# Shaping a nanobody interface against ClpS

The target is the bacterial ATP-dependent Clp protease adapter protein ClpS.

Target sequence: MTEEKSNQQVQTDVEIKEPSRYNVLFMNDDYTPIDFVQSLLVDIFYHKPDDSEELAKLIHEKGKAIVGTYTYEVAEQKSIESTTMARSAGHPLQVTIEQE

Starting nanobody, numbered sequentially rather than by an antibody scheme: QVQLQESGGGSVQPGGSLTLSCAASGYTEDIRAYGWFRQAPGKENEGVAAILRRSGFTTYADSVKGRFTISRDNAKDTVYLRMNSLKPEDTAIYYCASNRYVFNLNAPWDYWGQGTQVTVSS

Every structure and outcome here comes from computation, and no affinity has been measured.

## CDR2 and CDR3 along the target's helices

The first step is V102N in the binder's CDR3, where valine only grazes target M85 and S88. The edit is predicted to destabilize the complex severely, and the starting sequence remains the working design. The variant cannot be placed reliably on ClpS. Such light contacts hardly explain the loss, so valine may be supporting its own loop.

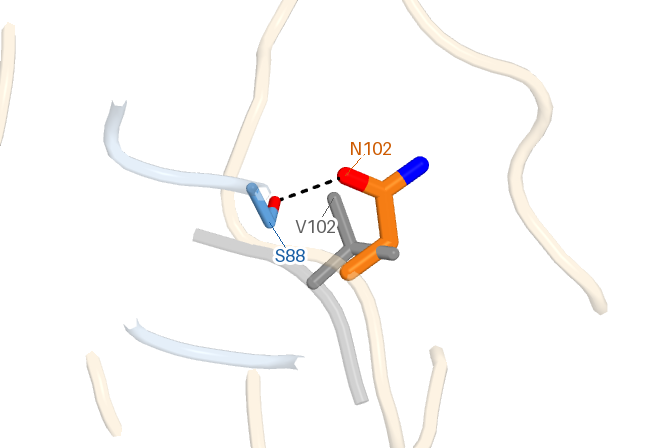
V102N near target S88, with the old side chain in gray, the new one in orange and target residues in blue, as in all the close-ups. Each close-up shows one of several predicted models, with close polar atoms joined by dashes; some don't hold up in repeat predictions, and the text doesn't count them.

Next is F57Y in CDR2, where phenylalanine rests against target D35, F36 and S39. Predicted binding is much stronger, and Y57 joins the working design. Tyrosine touches the same residues. Its hydroxyl may suit the polar surroundings of target F36, although no new hydrogen bond appears.

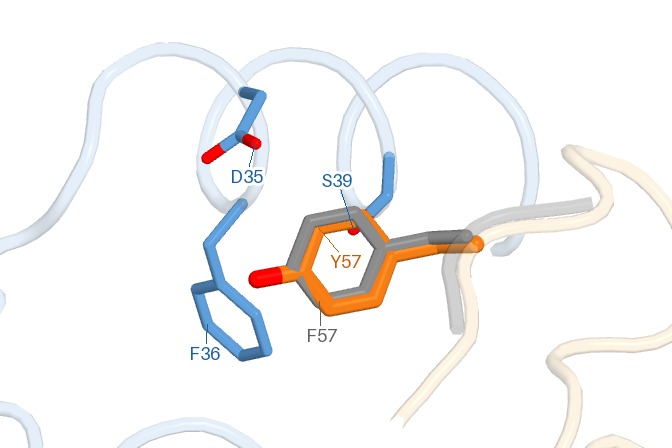
F57Y beside target D35, F36 and S39.

S55R replaces a CDR2 serine that nestles against target S39 and V42 and hydrogen-bonds to target D43 through both backbone and side chain. This is predicted to be very harmful, so serine stays. No dependable pose emerges, probably because arginine cannot fit such a closely bonded site.

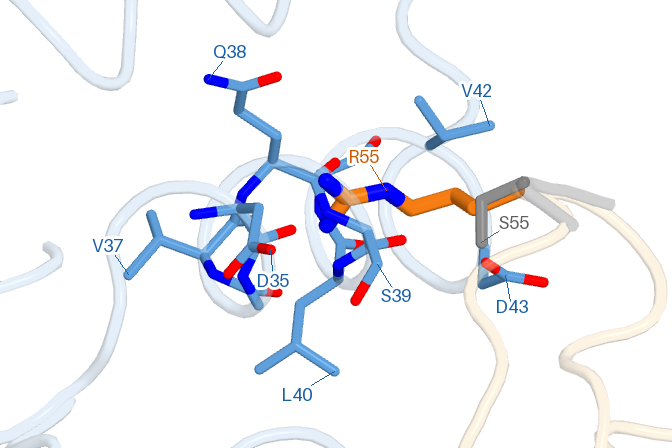
S55R laid onto the earlier design's pose, alongside target residues D35 through D43.

Y101L changes a CDR3 tyrosine that leans on target E81. The edit is predicted to boost binding and is carried forward. Leucine keeps that contact and also reaches target T84, suggesting that its branched shape fits this helix better than a flat ring.

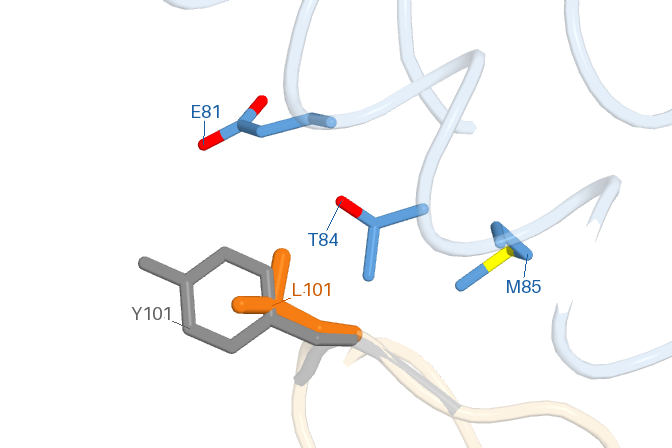
Y101L with target E81, T84 and M85.

## Around target D43 and M85

The next step pairs R32I in CDR1 with R53K in CDR2. Binder R32 lies against target I44 and M85 and forms a salt bridge with target E81, while binder R53 only brushes target D43. Predicted binding is weaker, and neither edit is kept. I32 retains only the M85 contact, the backbone of K53 bonds to D43, and binder F103 picks up M85. Losing the salt bridge is a plausible cause, but this step cannot separate the edits.

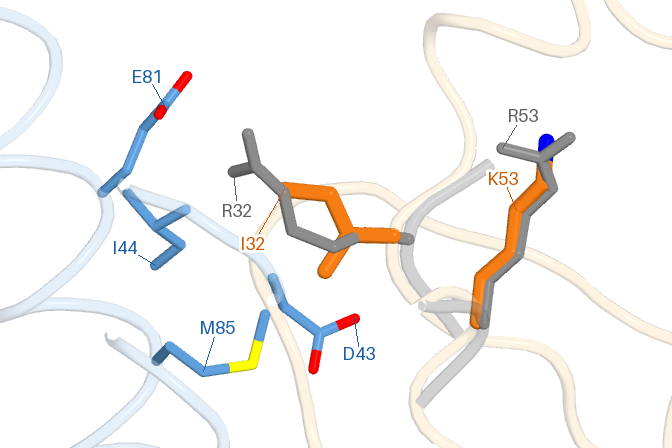
R32I and R53K with target D43, I44, E81 and M85.

V102N is now tried in the updated working design, where valine sits against target S88. It is predicted to diminish binding sharply, so V102 remains. Asparagine only skims target M85 and S88, and binder R32 loses touch with target I44. The result on both backgrounds suggests that valine helps hold CDR3 in a useful shape.

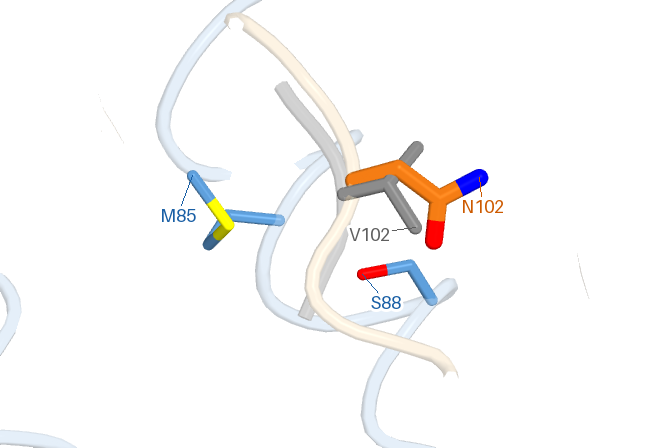
V102N near target M85 and S88.

A33I in CDR1 comes together with L52M in CDR2. The alanine has no consistent contact with ClpS, while the leucine touches target D43 and M85. The pair is predicted to stabilize the complex, and both edits enter the working design.

I33 now meets target M85, and M52 adds target F36 and S39 to leucine's contacts. In the binder's CDR3, L101 gains a backbone hydrogen bond to target S88 and F103 reaches target A89, while V102 eases away from S88. A bulkier residue at 33 and a flexible one at 52 probably fill the interface more completely, though neither can be credited alone.

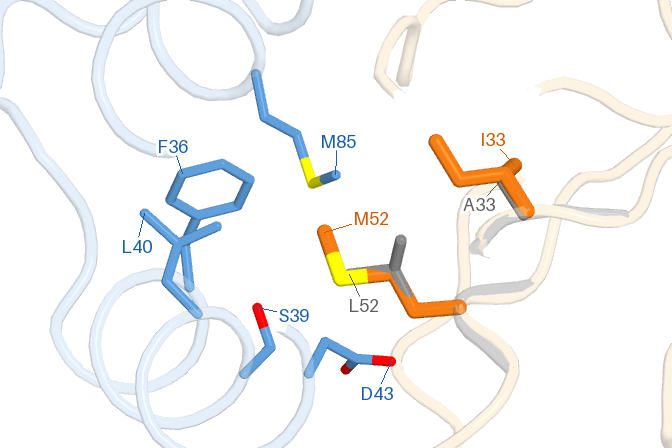
A33I and L52M among target F36, S39, L40, D43 and M85.

R54K alters a CDR2 arginine that lies along target D43 and Y46 and bonds to D43 through its backbone. Predicted binding is essentially unchanged, and the working design keeps arginine. Lysine makes the same contacts, so another long, positive side chain seems able to do the job.

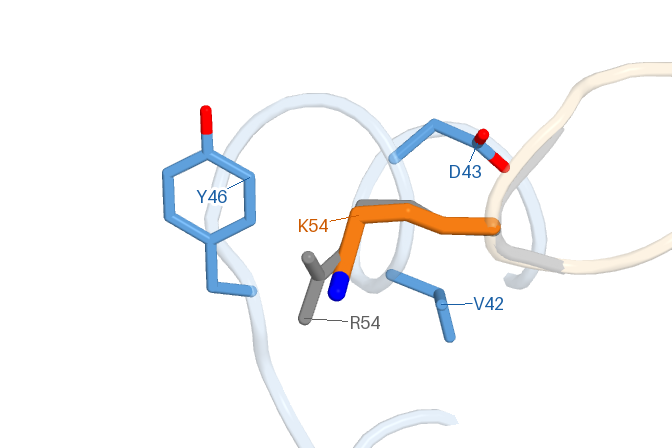
R54K beside target V42, D43 and Y46.

## The aromatic contacts of CDR2 and CDR3

Y57G and L101I are made together. Binder Y57 covers target D35, F36 and S39, while binder L101 touches target E81 and T84 and bonds to target S88 through its backbone. Predicted binding is far weaker, and both edits are dropped. The model finds no convincing placement. Glycine removes an entire ring and isoleucine moves a branch closer to the backbone, and either could contribute.

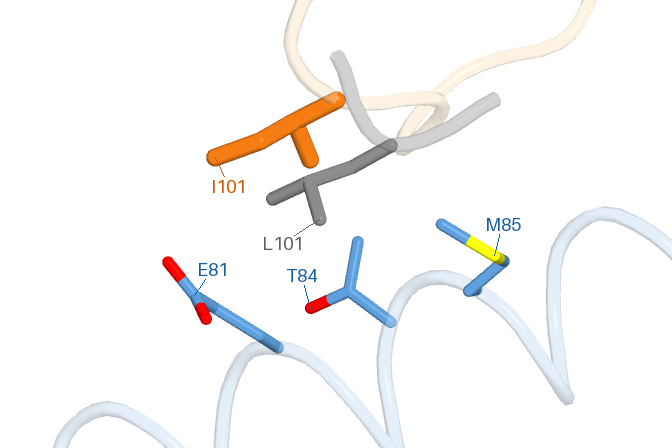
L101I laid onto the earlier design's pose, with target E81, T84 and M85.

F103V changes a CDR3 phenylalanine that touches target A89 and makes a backbone hydrogen bond to target S88. It is predicted to destabilize the complex greatly and is set aside. Valine keeps both contacts and also presses on S88, but binder L101 loses its bond to that serine. The ring may help position the loop as a whole.

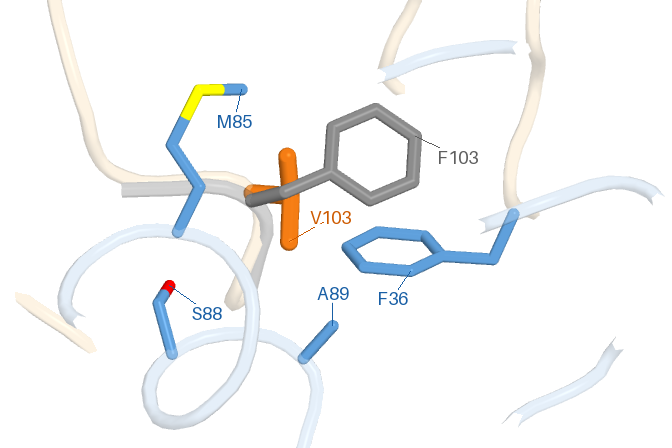
F103V with target F36, M85, S88 and A89.

Y57T, made alone, replaces the CDR2 ring lying on target D35, F36 and S39. The edit is predicted to be highly harmful, so tyrosine stays. Threonine finds no lasting contact with ClpS, and the binder shifts its pose. A broad aromatic side chain appears to anchor CDR2 on this helix.

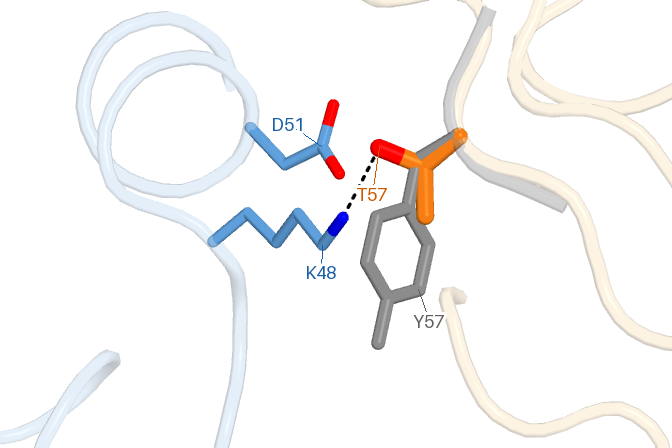
Y57T with the old binder laid onto the new pose, showing target K48 and D51.

F103I revisits the CDR3 phenylalanine beside target S88 and A89. Predicted binding is much weaker, and F103 is retained. Isoleucine preserves the local contacts, binder V102 and N104 settle against target S88, and binder R54 bonds to the backbone of target V42. Yet binder L101 loses its bond to S88, just as with F103V. Hydrophobicity alone seems insufficient here, and added contacts need not mean a better interface.

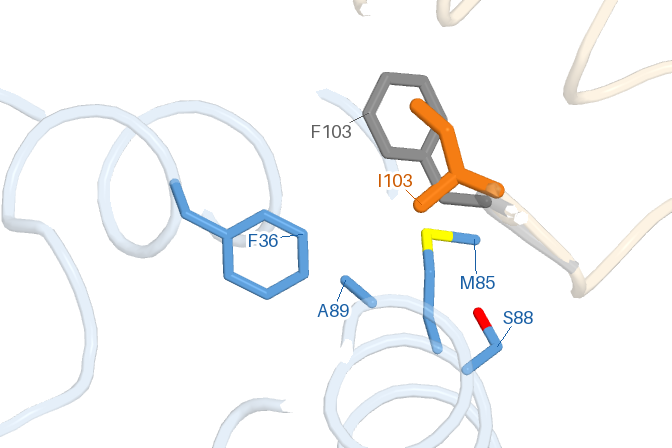
F103I with target F36, M85, S88 and A89.

## Polar contacts at target D43, E81 and S88

R100H replaces a CDR3 arginine that forms a salt bridge with target E81. The edit is predicted to be harmless but brings no gain, so it is not adopted. Histidine makes only glancing contact with target E81 and M85, while binder R32 gains a bond to the backbone of target D43. The lost bridge may be dispensable because R32 also pairs with E81.

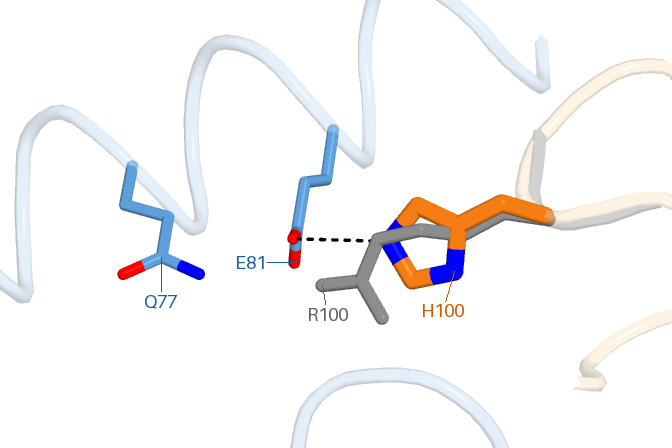
R100H near target Q77 and E81.

R53K is now tested by itself, at the CDR2 position that just brushes target D43. Predicted binding holds level, and R53 stays. Lysine is equally peripheral. This points to R32I as the likelier cause of the earlier paired loss, although the working design has changed since then.

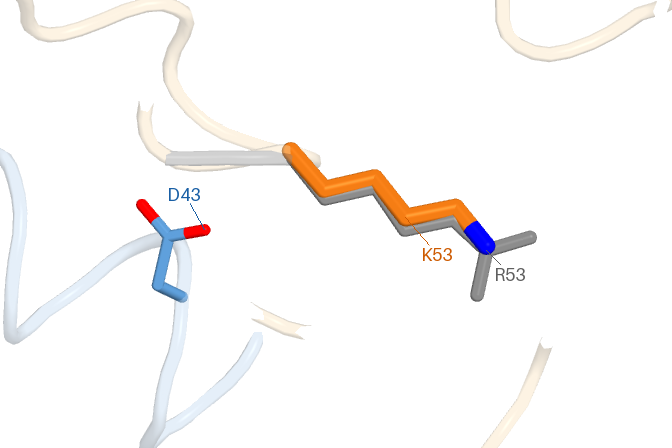
R53K near target D43.

S55D puts aspartate in place of the CDR2 serine that touches target S39 and V42 and bonds to target D43. It is predicted to diminish binding drastically and is discarded. No reliable pose is found. A negative charge beside D43 would probably be repelled, and aspartate cannot stand in for serine as a hydrogen-bond donor.

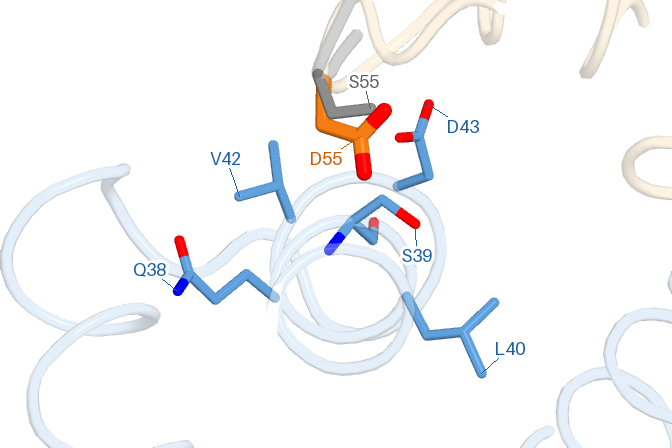
S55D laid onto the earlier design's pose, with target Q38, S39, L40, V42 and D43.

N104D changes a CDR3 asparagine that hydrogen-bonds to the backbone of target S88. The predicted effect is neutral, leaving the working design as it is. Aspartate loses the bond but rests against S88, which suggests that this particular bond contributes little.

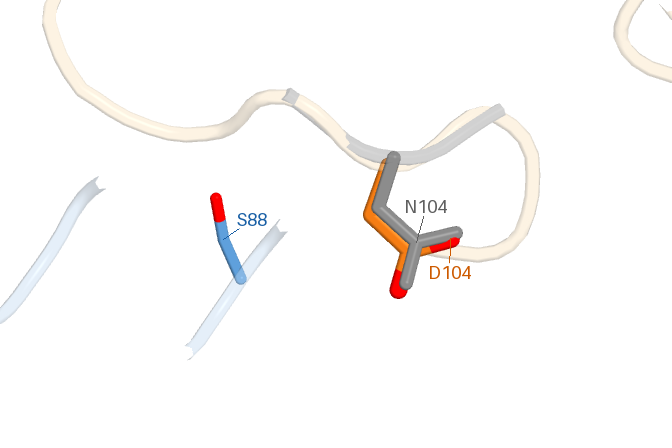
N104D beside target S88.

S55N places a neutral amide at the CDR2 site where serine meets target S39, V42 and D43. The edit is predicted to destabilize the complex strongly, and serine is kept. Asparagine still touches S39 and V42, but bonds to the backbone of S39 instead of to D43. Binder M52 and R54 also lose interactions with D43, and binder I33 leaves target M85, although binder R32 gains a salt bridge to D43. Even a modest increase in size seems to disturb this network.

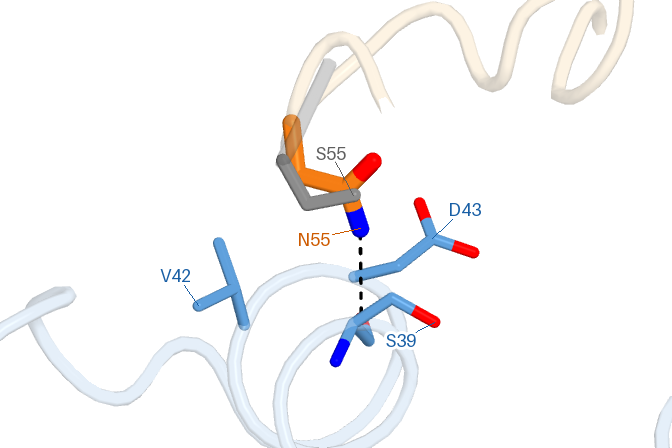
S55N with target S39, V42 and D43.

## The binder's loops near target Y46 and M85

R54V in CDR2 is combined with V102S in CDR3. The arginine lies on target D43 and Y46, with a backbone bond to D43, and the valine now only grazes target S88. Together the edits are predicted to be harmful, and neither is carried forward. V54 keeps the D43 contacts but trades target Y46 for V42, while S102 scarcely reaches target M85 and S88. Binder N104 moves against S88, and binder L101 loses its bond there. Either lost reach at 54 or a looser CDR3 could be responsible.

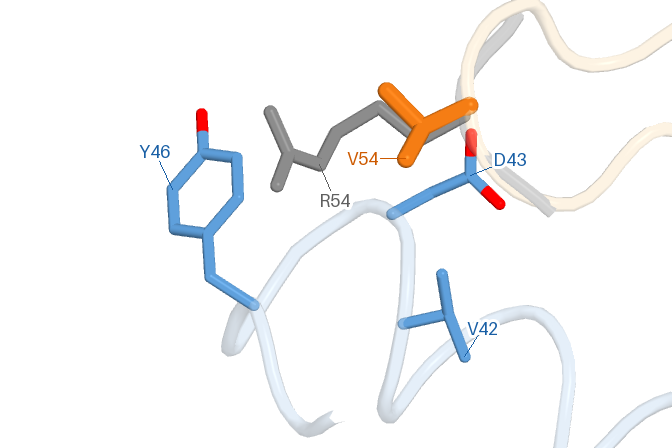
R54V beside target V42, D43 and Y46.

R32K and R53Y change the CDR1 arginine paired with target E81 and the CDR2 arginine at the fringe of target D43. Predicted binding is about the same, so both arginines remain. K32 gives up the salt bridge but bonds to the backbone of target D43 and touches target I44 and M85, while Y53 stays peripheral. Binder R54 gains contact with target V42, and binder V102 with target S88. The bridge from position 32 thus seems replaceable when other contacts compensate, perhaps helped by binder R100 also facing E81.

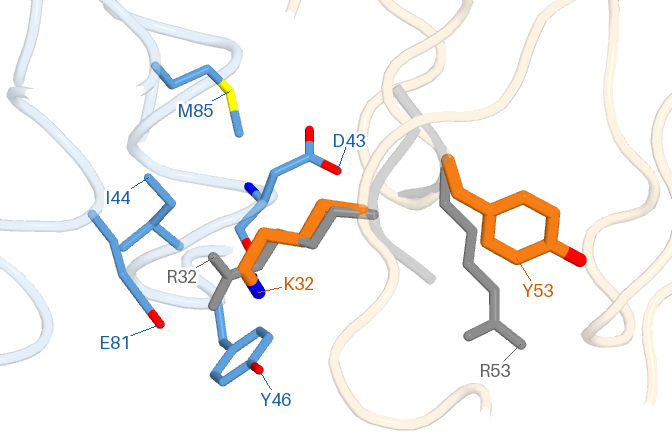
R32K and R53Y with target D43, I44, Y46, E81 and M85.

## The whole interface

The best design overall carries A33I, L52M, F57Y and Y101L. Its predicted binding is much stronger than that of the starting nanobody, and its interface is modelled with confidence.

Final sequence: QVQLQESGGGSVQPGGSLTLSCAASGYTEDIRIYGWFRQAPGKENEGVAAIMRRSGYTTYADSVKGRFTISRDNAKDTVYLRMNSLKPEDTAIYYCASNRLVFNLNAPWDYWGQGTQVTVSS

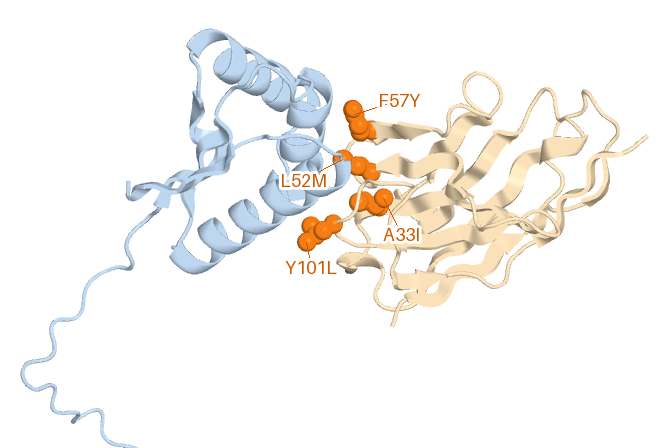
The final complex, with ClpS in pale blue, the binder in pale orange and the side chains changed by A33I, L52M, F57Y and Y101L as orange spheres.

The predictions favor a binder that spans two helical stretches of ClpS. Against target D35 to D43, CDR2 does best with an aromatic ring at 57, preferably tyrosine, and a small serine at 55 bonding to D43. Methionine at binder position 52 and isoleucine at 33 are favored as a pair around target M85. Against target E81 to A89, CDR3 does best with leucine at 101, valine at 102 and phenylalanine at 103, a combination that may hold the loop's backbone against target S88.

The binder's other polar positions are more forgiving. Lysine is tolerated at 54, lysine or tyrosine at 53, histidine at 100 and aspartate at 104, while 32 seems to prefer a long, positive side chain. The predictions argue against larger or charged residues at 55, removing the ring at 57 or 103, and asparagine at 102, even though that position has little contact with ClpS.